Fitting a minibinder to a Flavobacterium cyclic nucleotide-binding domain

The site on this cyclic nucleotide-binding domain-containing protein from Flavobacterium posed a problem of shape and solvation. Aromatic and aliphatic side chains from several helices and strands formed a broad oily surface, bordered by acids and amides. A binder had to cover that surface without crowding it or stranding polar groups away from water. All structures and binding outcomes described here came from computation, and none was measured.

The target sequence was: MNIIKKVLTSGSFFANKDLPLLEQLANFLFVKKIKKKDILLKEGQINSKIYYVQKGLLRVYRIHEGKEINTWFVKEGEFITSVPSFYYETPSSEYIEAIEECEVLEIKKTTYNMMLKNNLKLALFVIDQLYVNLCEYHDQCQSLRFLTAEKKYEFLKTKKP

The starting binder, of 63 residues, was: HHEPASVETLTKILRRIVETRRLSPVIREMSEEVLAMPDDDPDPEDRRRKQIQAATLIILAAF

The predicted pose of the binder on its target:
């Protein structure tokens, strides 16, 4: 942990030698306009993109027994992707659909691959951010498990012999 | 035919990320430095550098 932070703070983040790679990354970053009801990811497709929602609202849903079941809603300021499909490169089990007109920033997996393959310092920044996100999920999971345990305890107290 | 996101668009996005998302301290500090640069700098090279820096930080924050 501390070793990653020490490496990241030991030099300039945006040295002139890095600019050609960074410019290439920036050139692949586009805002995409999405119409209401457009599908950004379909069941069976391999997800190769992360979206940032600049404007609009999207839903994630699955089809179960012929019915659409909404599992998540994503609003302005949030990132959306199908993480298992993105990481494992497996067919998605979910749809991502614009519920209204949207503007999204599209980040391709090929951009990440280019960054990770060609610049160790950039890869260490990604690892550092991933640890922050992991800690946040860990805290969320602990909070949910604590609340669930408290609810179970309250329930058991009302079921007296 | 698509053009890359403008410095104005990327700056707006990065500012919202800094305001709403948990970032590593190093990424947060660098993002704040980029956001402190003037948006209306008349020098095209400085505007392009800000664009590149903002794009990079957004990509890093996407995970």
């Amino acid at each position: 942990m501390n070793i990653i932070k020490k490496v990241l703070t030991s030099g300039s983040f945006f040295a002139n030698k890095d600019l050609p790679l960074l410019e290439q990354l920036a050139n692949f970053l586009f805002v995409k306009k999405i119409k209401k009801k457009d599908i950004l990811l379909k069941e069976g497709q391999i997800n190769s993109k992360i979206y940032y929602v600049q404007k609009g609202l999207l839903r994630v849903y699955r089809i179960h027994e012929g019915k659409e079941i909404n599992t998540w809603f994503v609003k302005e300021g949030e990132f959306i992707t199908s993480v298992p499909s993105f990481y494992y490169e497996t067919p998605s089990s979910e749809y991502i659909e614009a519920i209204e007109e949207c503007e999204v920033l599209e980040i391709k997996k090929t951009t990440y691959n280019m960054m990770l393959k060609n610049n160790l310092k950039l890869a260490l920044f990604v690892i550092d951010q991933l640890y922050v996100n992991l800690c946040e999920y860990h805290d969320q999971c602990q909070s949910l498990r604590f609340l669930t345990a408290e609810k179970k305890y309250e329930f058991l107290k009302t079921k007296k012999p | 035919h698509h053009e890359p996101a403008s410095v104005e668009t990327l700056t707006k996005i990065l500012r919202r990320i800094v305001e709403t998302r948990r970032l590593s301290p190093v990424i947060r500090e660098m993002s704040e430095e980029v956001l402190a640069m003037p948006d209306d700098d008349p020098d095209p090279e400085d505007r392009r550098r800000k664009q590149i820096q903002a794009a990079t930080l957004i990509i890093l924050a996407a995970f």

The binder's first helix lay against the target's strands, its second rested by target F13 and F125, and its third ran through the hydrophobic middle of the site. This design was the initial baseline. A script chose the mutations, and a mutant replaced the baseline only if the calculation favored it. Mutations always refer to binder positions.

I59L+L60M was predicted to impair binding severely. In the third helix, I59 had packed against target L29 and M115, and L60 against target M115 and F125. The mutant could not be placed reliably on the target. Both replacements were still hydrophobic, which suggested that shape mattered here as well as oiliness.

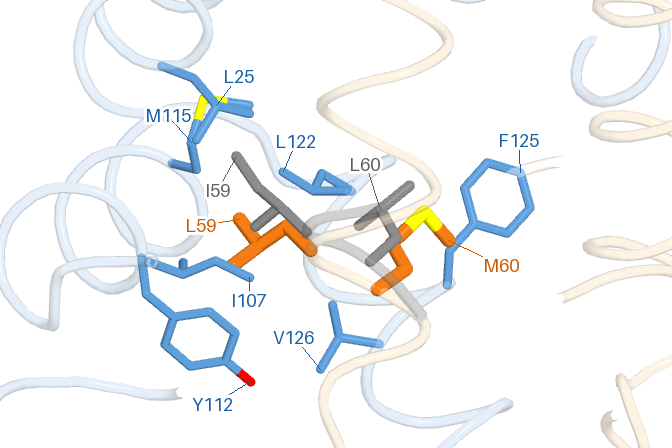
I59L and L60M near target Y112, M115 and F125, with old side chains in gray, new ones in orange and target residues in blue. These views use one predicted model apiece and draw its polar contacts as dashes; the text follows the consensus of the predictions, so the two can differ.

E3K+T56D+L57W was strongly disfavored by the calculation. E3, in the opening loop, had only grazed target F30, but in the third helix T56 had touched target F14 and L22, and L57 target F13 and F14. No dependable model of the complex emerged. Burying an aspartate among hydrocarbons is costly, and tryptophan needs much more room than leucine, so either could have been responsible.

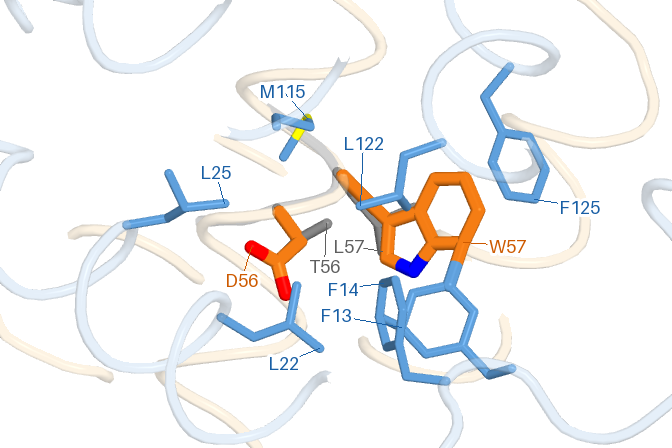
T56D and L57W among target F13, F14 and L22.

With I17W+L60Y, predicted binding was essentially unchanged. W17, in the first helix, met target Y52 and F79 as isoleucine had, while Y60 kept target M115 and F125 and added L122. Elsewhere, binder R16 exchanged its salt bridge with target E76 for a backbone hydrogen bond. The aromatic rings were apparently accommodated together without net benefit, and the starting design remained the baseline.

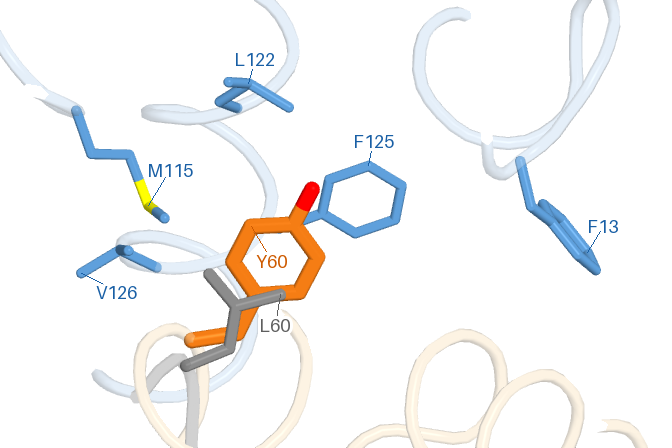
L60Y beside target M115, L122 and F125.

H2I+A61N+A62L left predicted binding about where it was. I2 added target K32 to the existing contact with F30. At the end of the third helix, N61 settled against target Q129, and L62 reached beyond target F79 to I50, I107 and Y112. Binder I17, however, lost target Y52. Gains and losses may have cancelled, and the mutations were not kept.

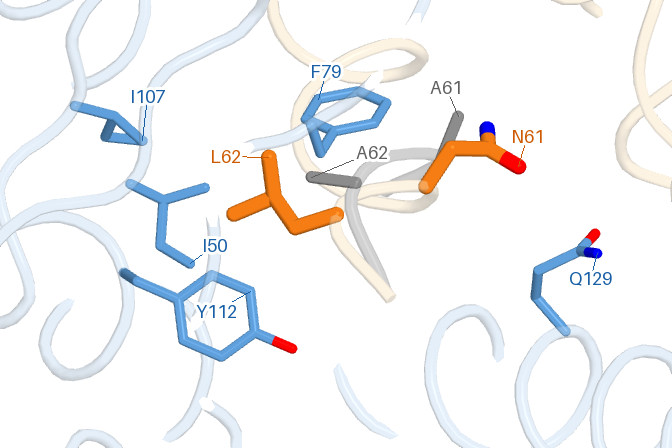
A61N and A62L with target I50, F79, I107, Y112 and Q129.

E3R+I27L was predicted to improve binding. Whereas E3 had merely brushed target F30, R3 formed a backbone-to-backbone hydrogen bond with target V31. L27, in the second helix, kept isoleucine's partners, target F125 and Q129. Since the new bond did not involve the arginine side chain, a small repositioning seemed a likelier explanation than charge, though neither mutation could be credited alone. This mutant became the baseline.

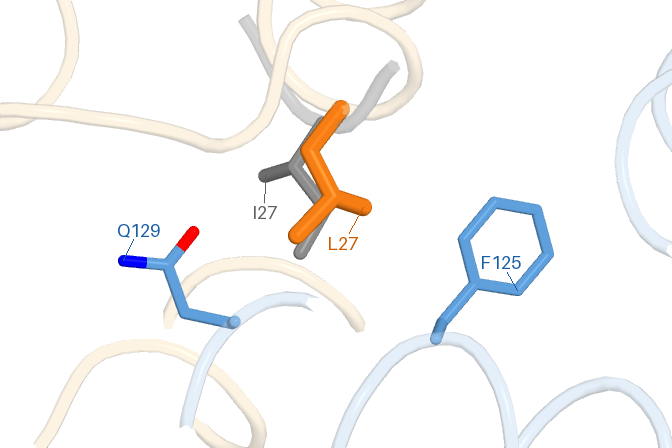
I27L against target F125 and Q129.

For M30K+Q51K, predicted binding was greatly reduced. M30, in the second helix, had rested on target F13 and F14, and K30 lay on F13 and F125 instead. Position 51, in the third helix, had no lasting target contact before or after. The salt bridge from binder R22 to target D139 disappeared, but the contacts did not clearly account for so large a loss.

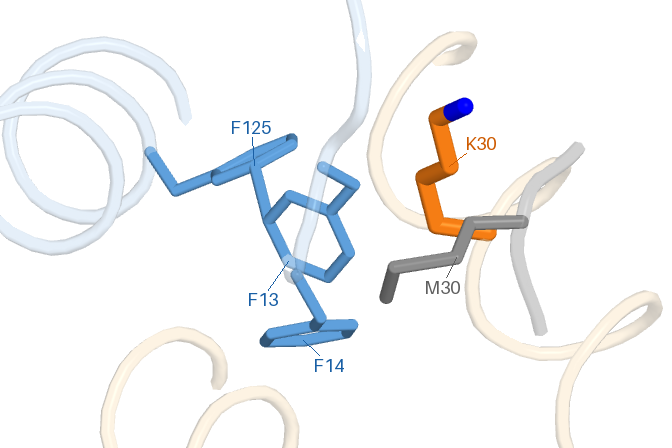
M30K near target F13, F14 and F125.

The calculation heavily disfavored S24F+L27S+T56I. S24, in the loop before the second helix, had hydrogen-bonded to target D128, which a phenylalanine side chain cannot do. L27S removed hydrocarbon beside target F125, and T56I added bulk among target L22, L25, A26 and L29. Each was a plausible liability, and with no credible bound arrangement their effects could not be separated.

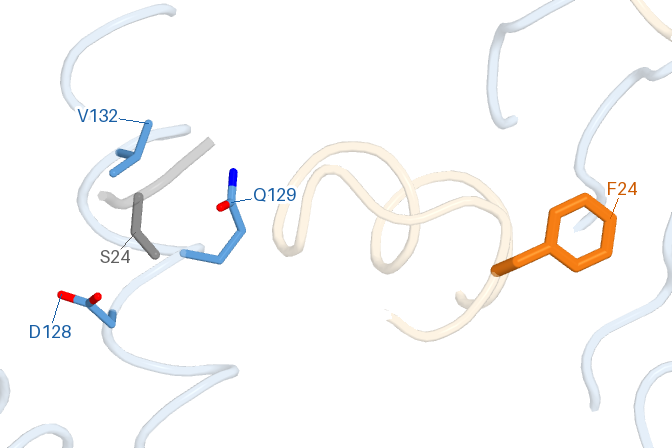
S24F beside target D128, Q129 and V132, with the mutant laid onto the earlier design's pose.

M30K+I52A was favored by the calculation. K30 retained target F13, as lysine's long hydrocarbon stem allows. In the third helix, I52 had touched target E23, and the smaller A52 touched both L22 and E23. Binder A55 and T56 gained target A26 and L122, respectively, so the helix may have seated more closely. The bond from binder R3 to target V31 was lost, and was evidently dispensable. M30K had now appeared with opposite outcomes, which pointed to its accompanying mutations as the difference. This mutant became the baseline.

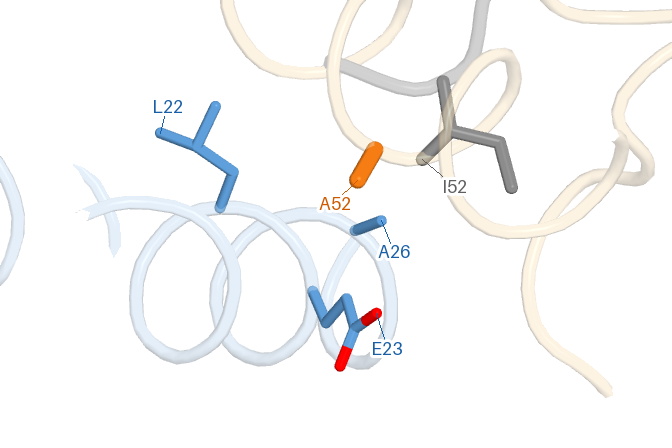
I52A facing target L22, E23 and A26.

P4S+L60I sharply reduced predicted binding. P4, in the opening loop, had packed on target N27 and F30, which serine scarcely reached. I60 kept target M115 but left L122 and F125 for I107 and Y112, and binder A52 lost its contacts. Isoleucine branches next to the backbone, unlike leucine or the tolerated tyrosine, and may have displaced the helix. Losing the rigid proline could also have contributed.

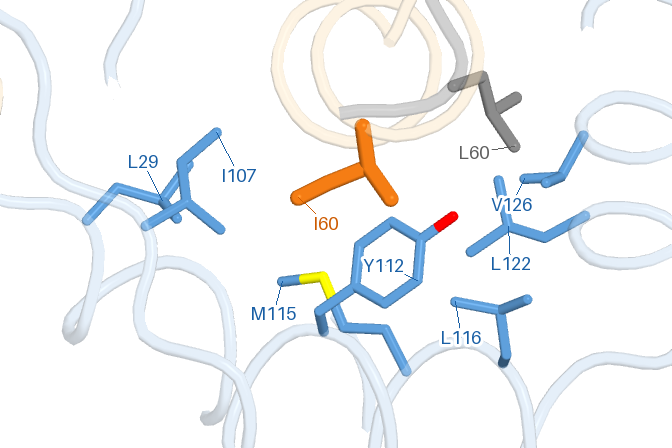
L60I among target I107, Y112, M115 and L122.

K30M+A55I+I59L was predicted to weaken binding greatly. The restored M30 added target F125 to F13, and I55, in the third helix, added target L29 to A26. L59 gave up target L29 while gaining T111 and a backbone hydrogen bond to target Y112. Meanwhile the binder's terminal F63 lost target F86. The local gains may have come at the expense of the helix's overall fit.

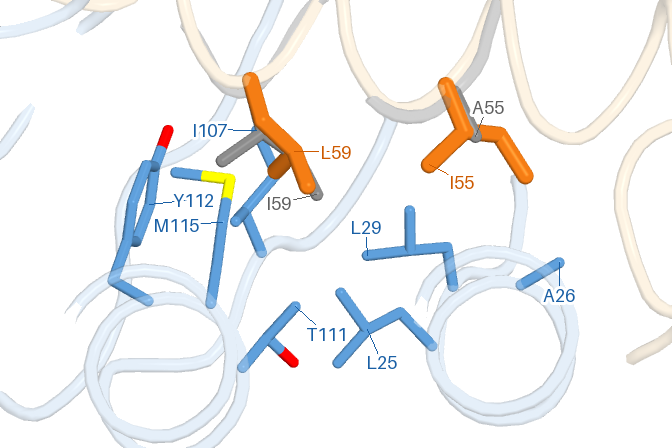
A55I and I59L near target A26, L29, T111 and Y112.

Predicted binding fell steeply with L23H+R49F+A62W. L23, in a loop, and R49, in the third helix, had been marginal to the interface, whereas A62 had sat against target I50 and F79. The mutant yielded no trustworthy complex. Leucine had earlier been tolerated at position 62, but tryptophan may have exceeded the available space.

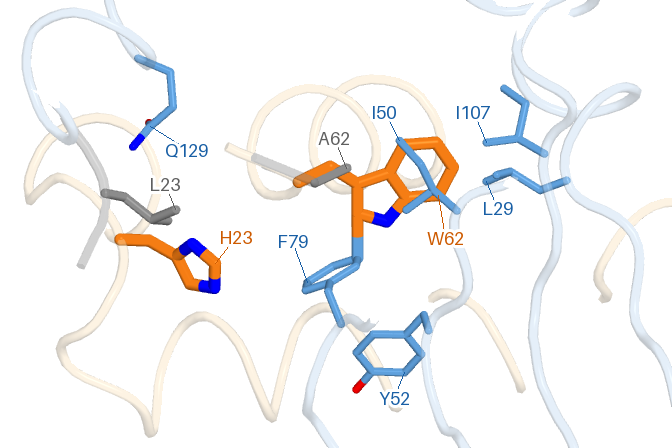
A62W and L23H with target I50, Y52, F79 and Q129.

R16A+A62I was disfavored by a wide margin. R16, in the first helix, had packed on target E76 and G77 and formed a salt bridge with E76, while alanine only skimmed target Y52. I62 kept target F79 but lost I50, and the whole binder shifted. Removing the arginine's reach and charge was one likely cause, and placing a branch near the backbone at position 62 was another.

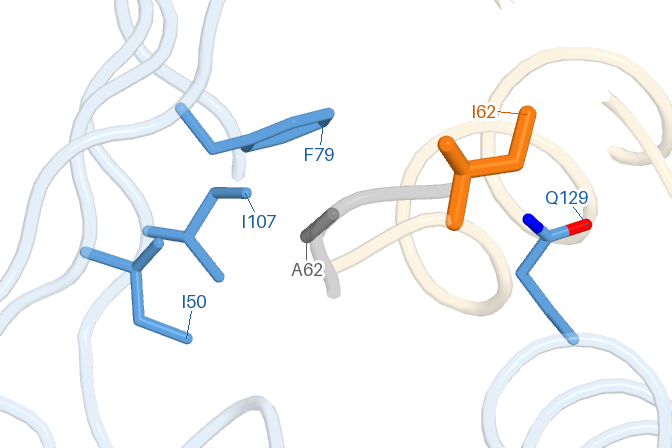
A62I near target I50, F79 and I107.

T9S+I13V was predicted to impair binding. Both mutations shortened side chains in the first helix. Position 9 remained at the fringe of target V31 and Q54, and V13 kept target Y52 and L105 while adding Q54. However, binder L10 lost target L105, P4 lost target F30, and I58 lost target F79, suggesting a looser fit against the strands.

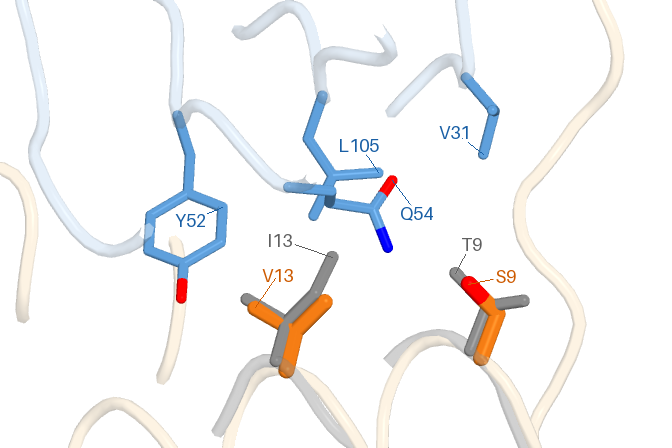
T9S and I13V over target V31, Y52, Q54 and L105.

Under L27N+I59L, predicted binding was much reduced. N27 replaced packing on target Q129 with a hydrogen bond, and L59 again gained target T111 and the backbone bond to Y112. Yet binder T56 and L60 both lost target L122, and V26 lost target L8. New hydrogen bonds need not repay lost packing, since their partners could otherwise bond to water. I59L had accompanied a large predicted loss in three different combinations, making it suspect although it was never tested alone.

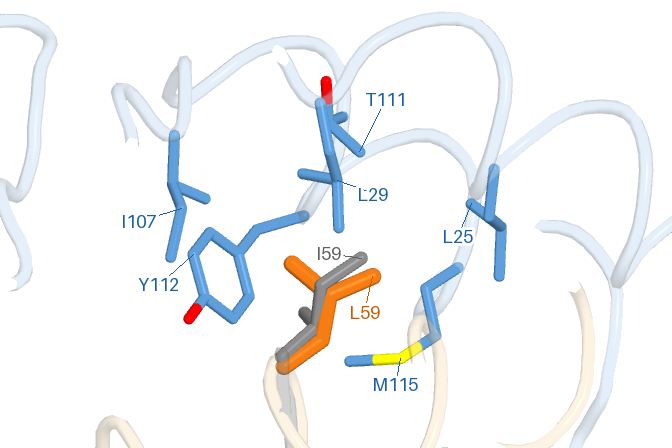
I59L among target L25, L29, I107, T111, Y112 and M115.

R22L+F63H was predicted to be very damaging to binding. R22, in the loop after the first helix, had packed on target V132 and bonded through its backbone to target Q129. F63 had nestled among target I50, F86, Y112 and L130. The calculation found no convincing placement for the mutant. The smaller, more polar histidine probably suited that pocket poorly, and leucine removed a positive charge near the target's acidic border.

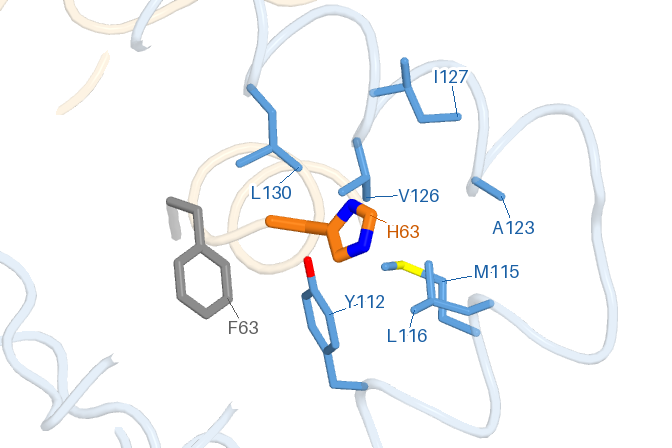
F63H near target Y112, V126 and L130, with the mutant laid onto the earlier design's pose.

I13W+I17Y lowered predicted binding drastically. W13 kept target Y52 and L105 and added Q54, but Y17 retained only a slight touch on target Y52 and F79. Binder P4, L10 and I58 lost the same contacts as with T9S+I13V. Because tryptophan had been tolerated at position 17, bulk there was an insufficient explanation. Position 13 may have required a particular size, or adjacent rings may have crowded each other.

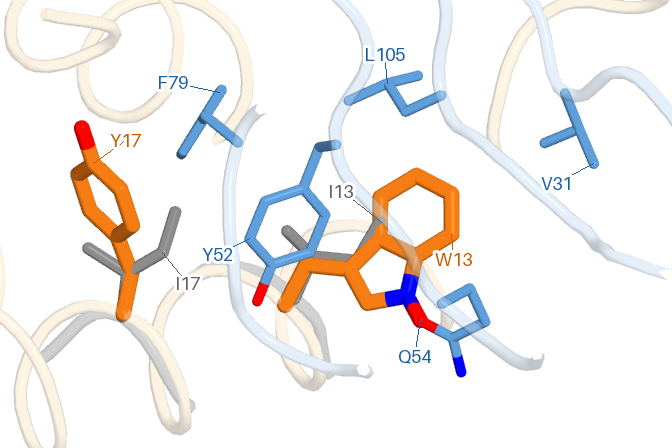
I13W and I17Y against target Y52, Q54, F79 and L105.

With R3E+R21K+V26A, predicted binding was improved. The restored E3 grazed target F30, as arginine had. K21, in a loop, lay more loosely by target F79 than R21 had, and binder A26, in the second helix, kept valine's contacts with target L8 and F125. Binder F63 gained target V83. Smaller side chains may have let the binder settle, but the contacts did not single out a cause. This mutant became the baseline.

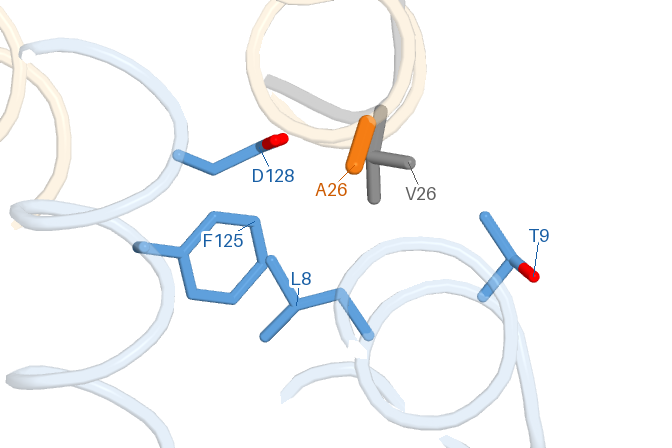
V26A beside target L8, T9 and F125.

That design was the best overall, with a confidently modelled interface and predicted binding far better than at the start. Position 3 having reverted, it carried R21K+V26A+I27L+M30K+I52A.

Its sequence was: HHEPASVETLTKILRRIVETKRLSPALREKSEEVLAMPDDDPDPEDRRRKQAQAATLIILAAF

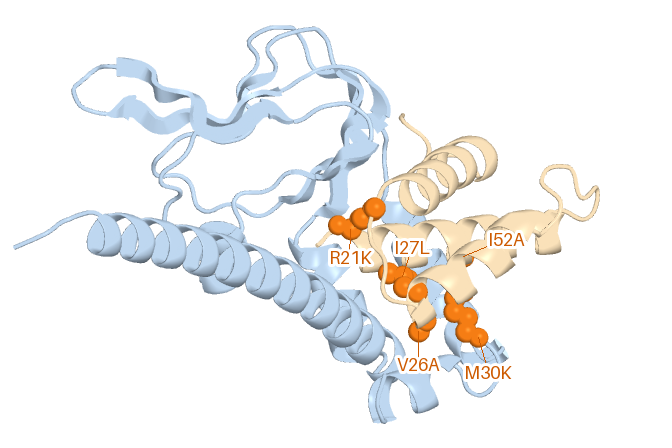
The final complex, with the target in pale blue, the binder in pale orange and side chains that differ from the start as orange spheres.

Because mutations always came in groups, preferences at single positions remained inferences. The predictions favored a closely fitted third helix, with threonine at 56 by target F14 and L22, isoleucine at 59 by target L29 and Y112, leucine at 60 by target M115 and F125, and phenylalanine at 63 by target F86. Alanine suited positions 55 and 62. Against the strands, they favored isoleucine at 13 and a hydrophobic residue at 17, with proline at 4 resting on target F30. Around the border, the best design held R16 to target E76, R22 to target E136, S24 to target D128 and R48 to target E23.

The predicted gains came with leucine at 27, a lysine stem at 30 and alanine at 26 and 52. The combinations to avoid were those that put polar groups at 27 or 63, aspartate or isoleucine at 56, leucine at 59, isoleucine at 60 or 62, or tryptophan at 62, along with those that resized position 13 or removed the border's polar anchors. In these models the target favored side chains that fitted its surface, and added bulk brought no advantage.